Scientist: The site's most distinctive residue is an exposed valine at the start of a helix, with backbone nearby available for hydrogen bonds. It belongs to a nuclear transport factor 2 family protein from Pseudomonadota.

The target sequence is MRGAAMTRSSGTVARSLAAELWRLFDAGRFRDALPLLSEDFEAHWPNTRERIRSREDFIALNENYPGAWRCTVRRIEEYTEGVVTVTEIGDGKTGFFAVSFFTVRAGRIAAAEEYFGENGPPPFDRSAWAERY

The starting binder, a 76-residue helical minibinder, is KKKSEEEDDEIFMYLKKIVKELLEELEEIVKKDGDSEDYKEVIEMKERFEDSEFKTVDEAKEMLIVIIFLIKFFLQ

Modelled complex:
């Protein structure tokens, strides 16, 4: 009985919620992501010292961001409070990575803490020690 | 106002019945195909469903959306 019940975990609730959030954002379906976020959701963006105080503001920010952005999830890792995603976001000209720590509670994403890093060339010639890829 | 309140109560009670039934289905799926963290999350969802603050049509609809999404995820 236990062997059959433990044949393979197909995923986690937290993993599936985070993956669906990014799938909807990638599709430009921002308002469809609202139920994935808890009613007390907040986001923090340390790079810019910004706090987004509600799920509605988080969705509206993304919905009103100019341009056509594609979101490609590169990693999803589980941790005690939920999942961390690494997502590459780009419009064909510019791009960046988002490292997002999602807190999951009662089947909803309750918080996000996100760090951003822009794509670009190395800041100086350091090819003696590093290869580009 | 009274009409609107009675209508919302009827819709809420109907959705609540559906949410309850689908939460039970999700729990069974997670027992079979999930892990202990998945089961813990489903128990937390059931606790939210029983919370005295769980009272609105909009909240019931949102929980239903999430439950259906999770059932689909585990079945595929």
């Amino acid at each position: 009985m236990r062997g059959a019940a433990m044949t393979r975990s197909s995923g986690t609730v937290a993993r599936s919620l985070a993956a669906e959030l990014w799938r909807l954002f990638d599709a430009g379906r921002f308002r469809d992501a609202l139920p994935l976020l808890s009613e007390d959701f907040e986001a923090h963006w340390p790079n810019t010292r910004e706090r987004i105080r509600s799920r509605e503001d988080f969705i509206a920010l993304n919905e009103n961001y100019p341009g056509a952005w594609r979101c490609t999830v590169r990693r999803i890792e589980e941790y005690t409070e939920g999942v961390v995603t690494v997502t590459e976001i780009g419009d064909g000209k510019t791009g960046f990575f988002a490292v997002s720590f999602f807190t999951v509670r009662a089947g909803r994403i309750a918080a996000a803490e996100e760090y951003f890093g822009e794509n670009g060339p190395p800041p100086f010639d350091r090819s003696a020690w590093a290869e580009r890829y | 106002k009274k009409k609107s309140e009675e209508e919302d109560d009827e819709i809420f009670m109907y959705l609540k019945k559906i949410v309850k039934e689908l939460l039970e289905e999700l729990e069974e799926i997670v027992k079979k195909d999930g892990d202990s963290e998945d089961y813990k999350e489903v128990i937390e969802m059931k606790e939210r469903f029983e919370d005295s603050e769980f009272k609105t049509v909009d909240e019931a609809k949102e929980m239903l959306i999430v439950i259906i999404f999770l059932i689909k995820f585990f079945l595929q």

How do they meet?

Colleague: The binder's second helix lies against that valine, target Val13, and the target's Ala106–Gly107 loop. Its third helix runs across target Pro35 and the helix bearing Ser16. All structures and outcomes here are computed predictions, and real binding may differ.

Scientist: Binder Asp38 touches target Thr12 and Val13, hydrogen-bonding to the Val13 backbone. Binder Glu41 touches Val13 and bonds to the loop backbone, while binder Glu59 sits near target Glu39. Tell me what Asp38 to Asn, Glu41 to Arg and Glu59 to Trp do to affinity.

Colleague: They lower predicted affinity sharply. Asn38 keeps the backbone bond but loses its packing on Val13, and Trp59 only grazes the target. Arg41 trades the loop bonds for one to target Val104, perhaps because it is too long for the original spot.

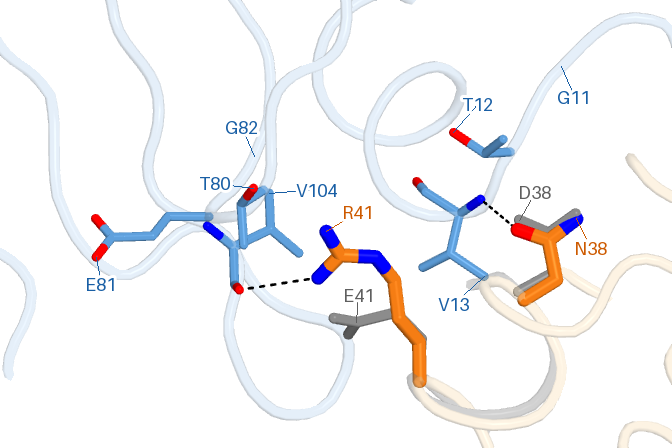
Binder Glu41 to Arg and Asp38 to Asn near target Thr12, Val13 and Val104, with old side chains gray, new ones orange and target residues blue. Dashes in these pictures mark polar contacts in a single prediction; only those that persist from model to model count as bonds in the text.

Scientist: Evaluate Asp38 to Glu, Glu41 to Gln and Phe74 to Tyr. Like the other two, Phe74 rests on target Val13.

Colleague: Predicted affinity decreases greatly, and no reliable binding arrangement emerges. All three alter the surroundings of Val13, so I can't separate their effects.

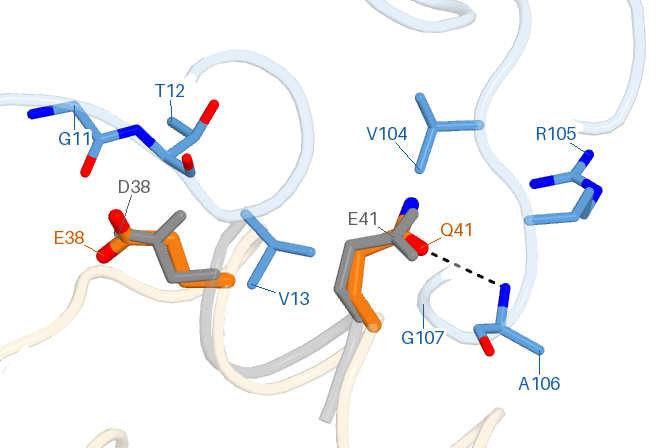
Glu41 to Gln and Asp38 to Glu near target Val13, Ala106 and Gly107.

Scientist: Is Asp38 to Glu a gain or a loss when paired with Lys31 to Arg? Lys31 has no lasting target contact.

Colleague: A large predicted loss, again without a convincing complex. Suspicion falls on Glu38, whose extra methylene may carry the carboxylate past the backbone that Asp reaches.

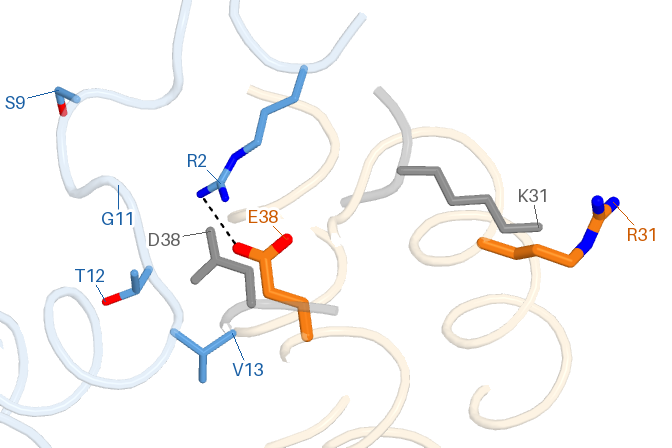
Asp38 to Glu and Lys31 to Arg with target Gly11, Thr12 and Val13.

Scientist: Binder Glu62 touches target Pro35 and forms salt bridges with target Arg55 and Arg108. What does Glu62 to Asn do, together with Glu41 to Asp at the loop and Glu59 to Gln near target Glu39?

Colleague: It lowers modelled affinity steeply, leaving the binder's position uncertain. Neutral Asn cannot form those salt bridges, a plausible cost, though the other changes may contribute.

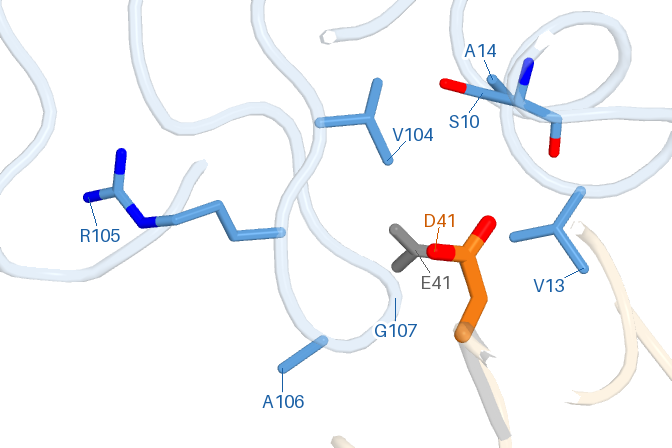
Glu41 to Asp near target Val13, Ala106 and Gly107.

Scientist: Evaluate Glu41 to Pro and Glu62 to Asp, at the loop and the target's arginine pair respectively.

Colleague: Expected affinity decreases greatly. Pro41 still touches target Val13 but loses the loop bonds, and proline tends to distort helices. The shorter Asp62 keeps target Arg55 but misses Arg108.

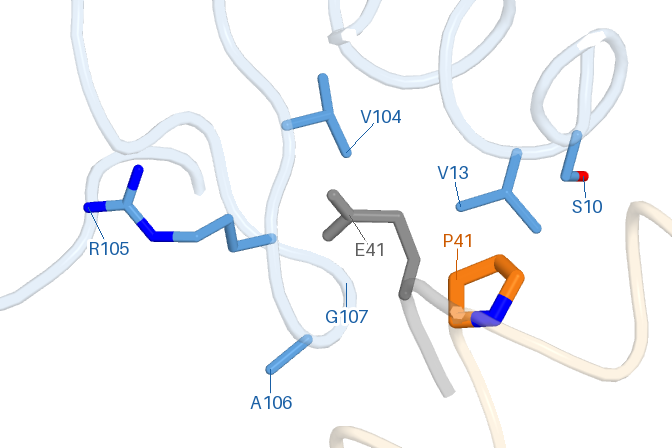
Glu41 to Pro near target Val13, Ala106 and Gly107.

Scientist: Binder Val66 lies against target Pro35. Is Val66 to Ile, with Glu41 to Asn at the loop and Glu59 to Gln near Glu39, a gain or a loss?

Colleague: A predicted gain, so this variant becomes the parent sequence. Asn41 preserves the Val13 contact and loop bonds, and Ile66 extends to target Leu36. Gln59 barely meets the target but removes a negative charge near Glu39. Better packing and less repulsion may both help.

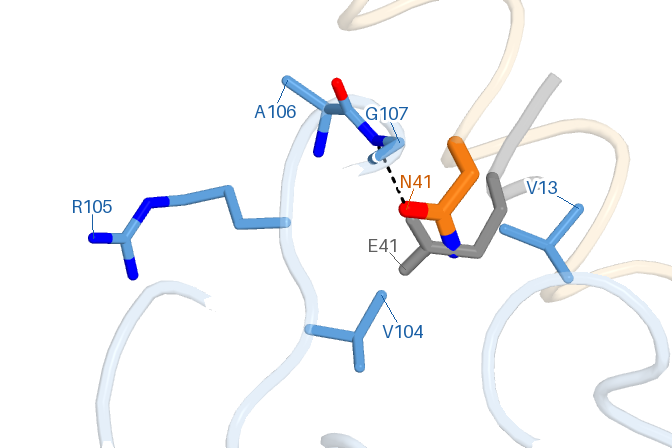
Glu41 to Asn near target Val13, Ala106 and Gly107.

Scientist: Ile66 now covers target Pro35 and Leu36, and Phe74 covers target Thr12 and Val13. Tell me what Ile66 to Val and Phe74 to Met do.

Colleague: They lower predicted affinity. Val66 gives up Leu36 and Met74 gives up Val13. Binder Leu70 picks up target Leu17, but that apparently doesn't repay the lost nonpolar packing.

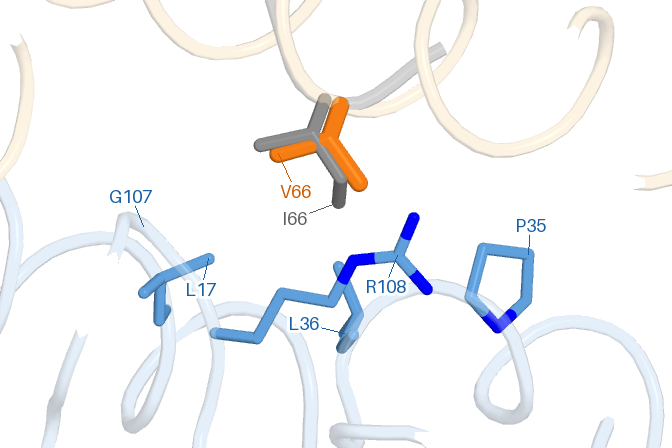
Ile66 to Val near target Leu17, Pro35 and Leu36.

Scientist: Evaluate Asn41 to Asp and Glu62 to Pro, replacing the residues that hold the target's loop and arginines.

Colleague: Computed affinity decreases greatly, with no dependable placement. Asp lacks the amide that can donate hydrogen bonds to backbone carbonyls, while Pro removes a charge and may bend the third helix.

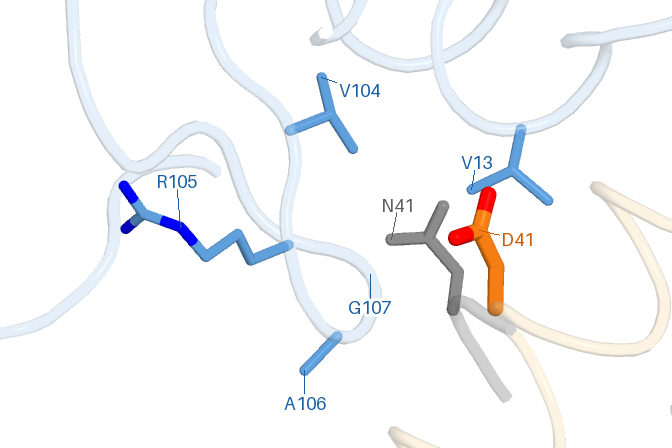
Asn41 to Asp near target Val13, Ala106 and Gly107.

Scientist: In this parent sequence, Asp38 nestles against target Gly11 through Val13, bonding to the Thr12 and Val13 backbone. Is Asp38 to Tyr a gain or a loss, with Ile66 to Phe beside target Pro35 and Leu36?

Colleague: A heavy predicted loss, with no clear docking position. Either ring may be too bulky, and Tyr is unlikely to reproduce Asp's short-range bonds.

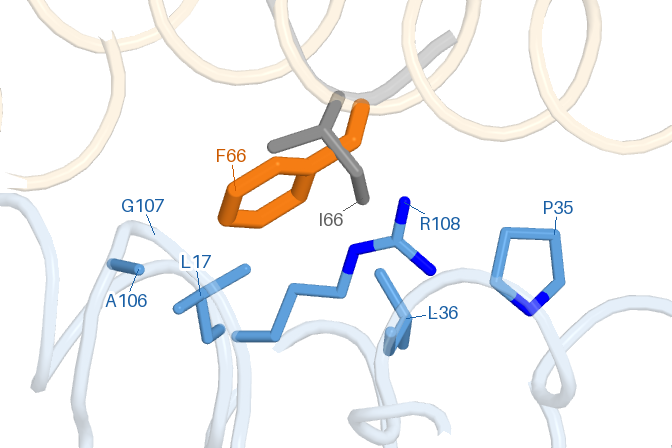
Ile66 to Phe, overlaid on the parent sequence's pose, near target Leu17, Pro35 and Leu36.

Scientist: Binder Met63 brushes target Arg108, and binder Phe73 rests on target Thr12 and Ser16. What do Met63 to His and Phe73 to Leu do alongside Asp38 to Tyr?

Colleague: They lower predicted affinity sharply, and the complex is again unresolved. Tyr38 is shared with the previous variant, making it the likeliest cause and leaving the other two hard to judge.

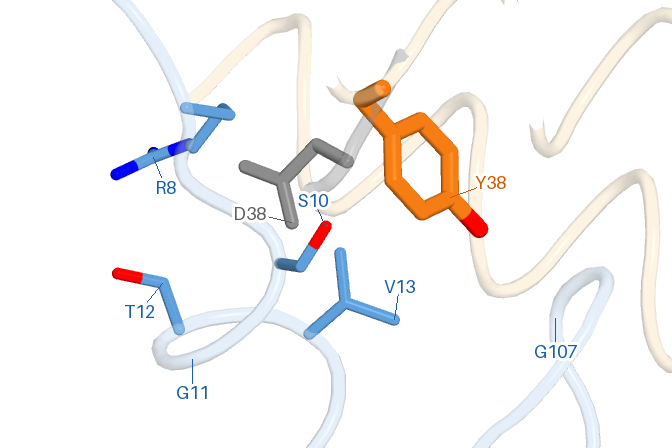
Asp38 to Tyr near target Gly11, Thr12 and Val13.

Scientist: Binder Asp35, in a loop, bonds to the target's Gly11 backbone and lies near target Glu78. Evaluate Asp35 to Ser with neighboring Asp38 to Leu.

Colleague: Modelled affinity decreases greatly, and no trustworthy arrangement appears. Leu's side chain cannot hydrogen-bond, so it probably leaves the target backbone there without a partner.

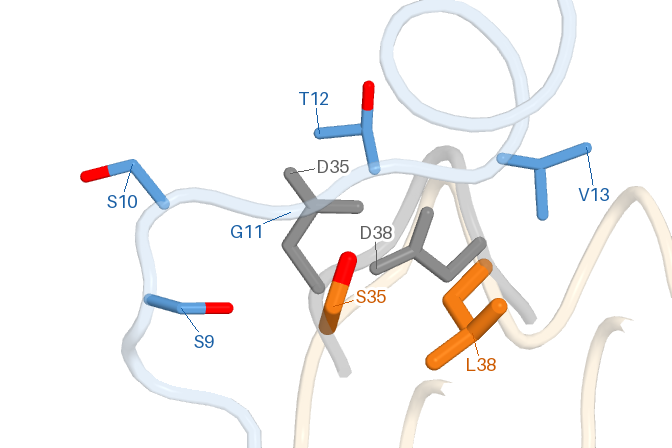
Asp38 to Leu and Asp35 to Ser near target Ser10, Gly11, Thr12 and Val13.

Scientist: Binder Leu70 touches target Val13, beside Phe73 on Thr12 and Ser16. Are Leu70 to Ile and Phe73 to Ala a gain or a loss?

Colleague: A predicted gain, and both enter the parent sequence. Ile70 keeps Val13, while Ala73 only skims the target. The contacts don't explain the improvement, though a large ring may suit those small polar residues poorly.

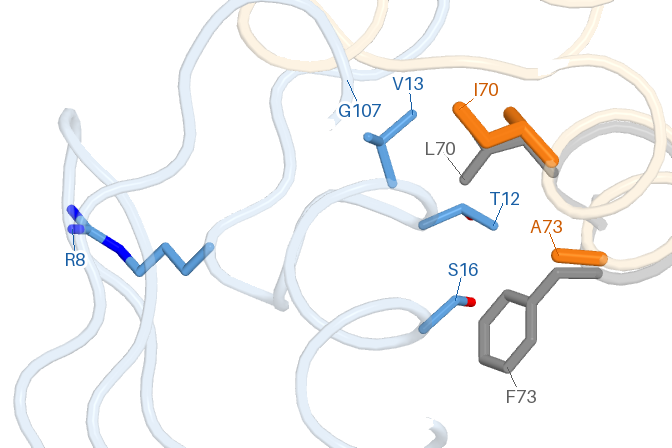
Phe73 to Ala and Leu70 to Ile near target Thr12, Val13 and Ser16.

Scientist: Tell me what Tyr39 to Gln, Asn41 to Leu and Glu62 to Val do. Binder Tyr39 makes no regular contact, whereas the others engage the target's loop and arginines.

Colleague: They lower expected affinity greatly, with no settled binding mode. Leu and Val can supply neither the hydrogen bonds nor the salt bridges, which likely matters.

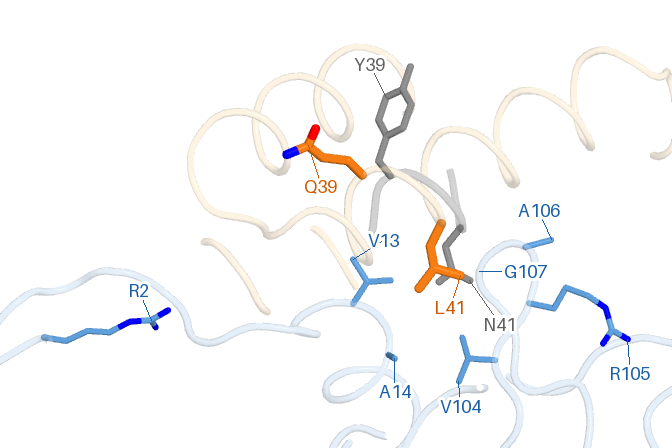
Asn41 to Leu and Tyr39 to Gln with target Val13, Ala106 and Gly107.

Scientist: Evaluate Ile66 to Trp, over target Pro35 and Leu36, with Phe74 to Met, now over target Thr12 alone.

Colleague: Predicted affinity decreases greatly, and the binder finds no convincing position. An earlier Met74 variant still docked, so I suspect that Trp66 overfills its space.

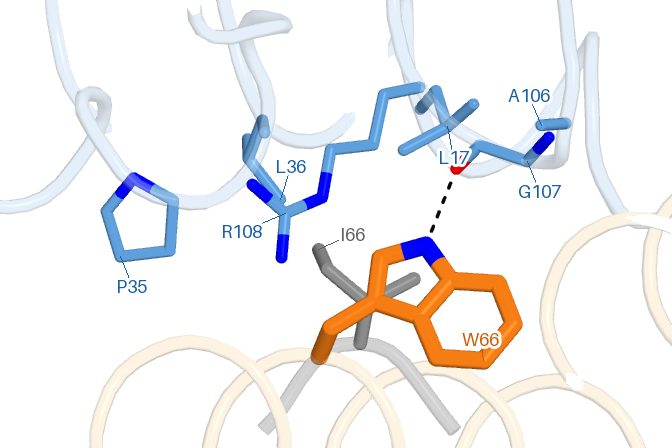
Ile66 to Trp near target Leu17, Pro35 and Leu36.

Scientist: Binder Ile65 leans on target Pro35, and Met63 brushes target Arg108. Are Met63 to Leu and Ile65 to Val a gain or a loss?

Colleague: A predicted loss. Leu63 brushes Arg108 much as before, but Val65 no longer holds Pro35, suggesting that it is too short.

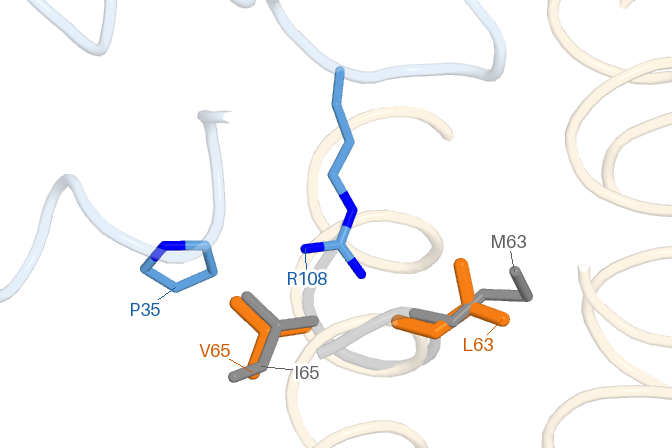
Met63 to Leu and Ile65 to Val near target Pro35 and Arg108.

Scientist: Binder Glu37 grazes target Thr80, binder Arg48 has no stable contact, and binder Phe69 spans target Ser16, Leu17 and Glu20. What do Glu37 to Asn, Arg48 to Ile and Phe69 to Val do?

Colleague: They raise predicted affinity, and all three join the parent sequence. Asn37 hydrogen-bonds to target Glu78, and Ile48 lightly touches target Ala106. Val69 keeps Ser16 and Glu20 but loses Leu17, while Ile66 gains target Gly107. The new bond and a closer fit could both contribute.

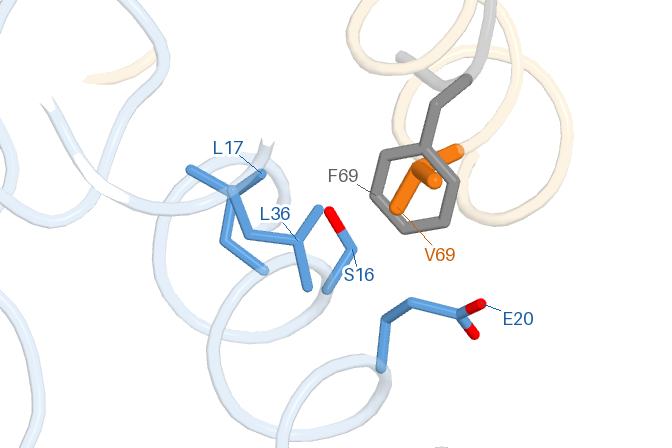
Phe69 to Val near target Ser16, Leu17 and Glu20.

Scientist: Evaluate Ser4 to Lys and Asp35 to Asn. Binder Ser4 has no persistent contact, while Asp35 touches target Ser10 and bonds to Gly11, near Glu78.

Colleague: There is no discernible effect on predicted affinity, so the parent sequence stays. Lys4 remains uninvolved, and Asn35 only grazes target Ser9 through Gly11. Losing the bond may offset relief from Glu78's like charge.

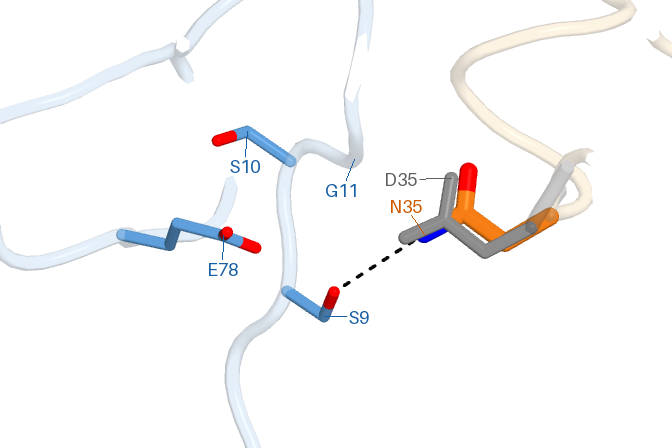
Asp35 to Asn near target Ser10, Gly11 and Glu78.

Scientist: Are Asp38 to Tyr, Glu62 to Ile and Ala73 to Gln a gain or a loss? The old residues bond to target backbone, pair with the arginines, and skim Thr12 and Ser16, respectively.

Colleague: A large predicted loss, without a credible complex. Removing both acidic anchors probably accounts for it, obscuring any effect of Gln73.

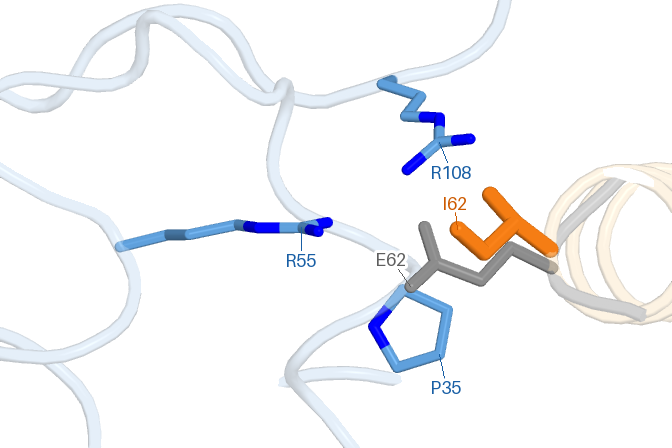
Glu62 to Ile, overlaid on the parent sequence's pose, near target Pro35, Arg55 and Arg108.

Scientist: Which design comes out best overall?

Colleague: The one carrying Asn37, Asn41, Ile48, Gln59, Ile66, Val69, Ile70 and Ala73. Its interface is confidently modelled, and it is predicted to bind far better than the start.

Its sequence is KKKSEEEDDEIFMYLKKIVKELLEELEEIVKKDGDSNDYKNVIEMKEIFEDSEFKTVDQAKEMLIIIIVIIKAFLQ

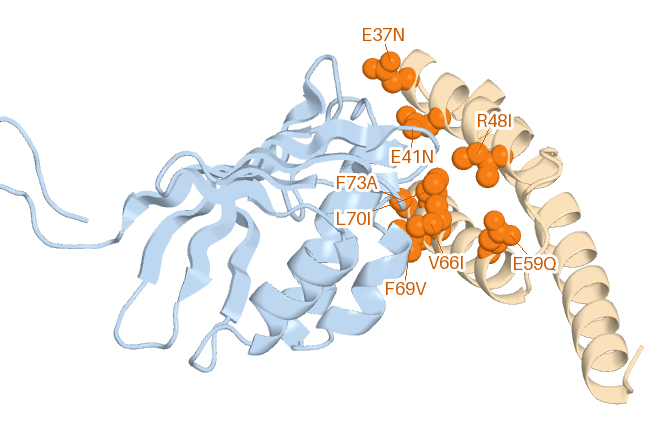
The whole final complex, with the target pale blue, the binder pale orange and side chains that differ from the start as orange spheres.

Scientist: What does this target want from a binder?

Colleague: The predictions favor precisely sized polar anchors: binder Asp38 on the backbone of target Thr12 and Val13, Asn41 on the Ala106–Gly107 loop, and Glu62 reaching both target Arg55 and Arg108. Binder Glu44 and Met45 also hold that loop, and neutral amides at binder positions 37 and 59 appear to suit the target's nearby glutamates.

For packing, they favor medium, branched side chains: binder Ile65 on target Pro35, Ile66 against Leu17 and Leu36, and Ile70 on Val13. The smaller Val69 and Ala73 suffice along the Ser16 helix, with Phe74 on Thr12.

They disfavor replacing Asp38 or Glu62, nonpolar residues or Asp at 41, aromatics at 66, valine at 65 or 66, and proline in the contacting helices. Every variant combines changes, so each single-position preference remains an inference.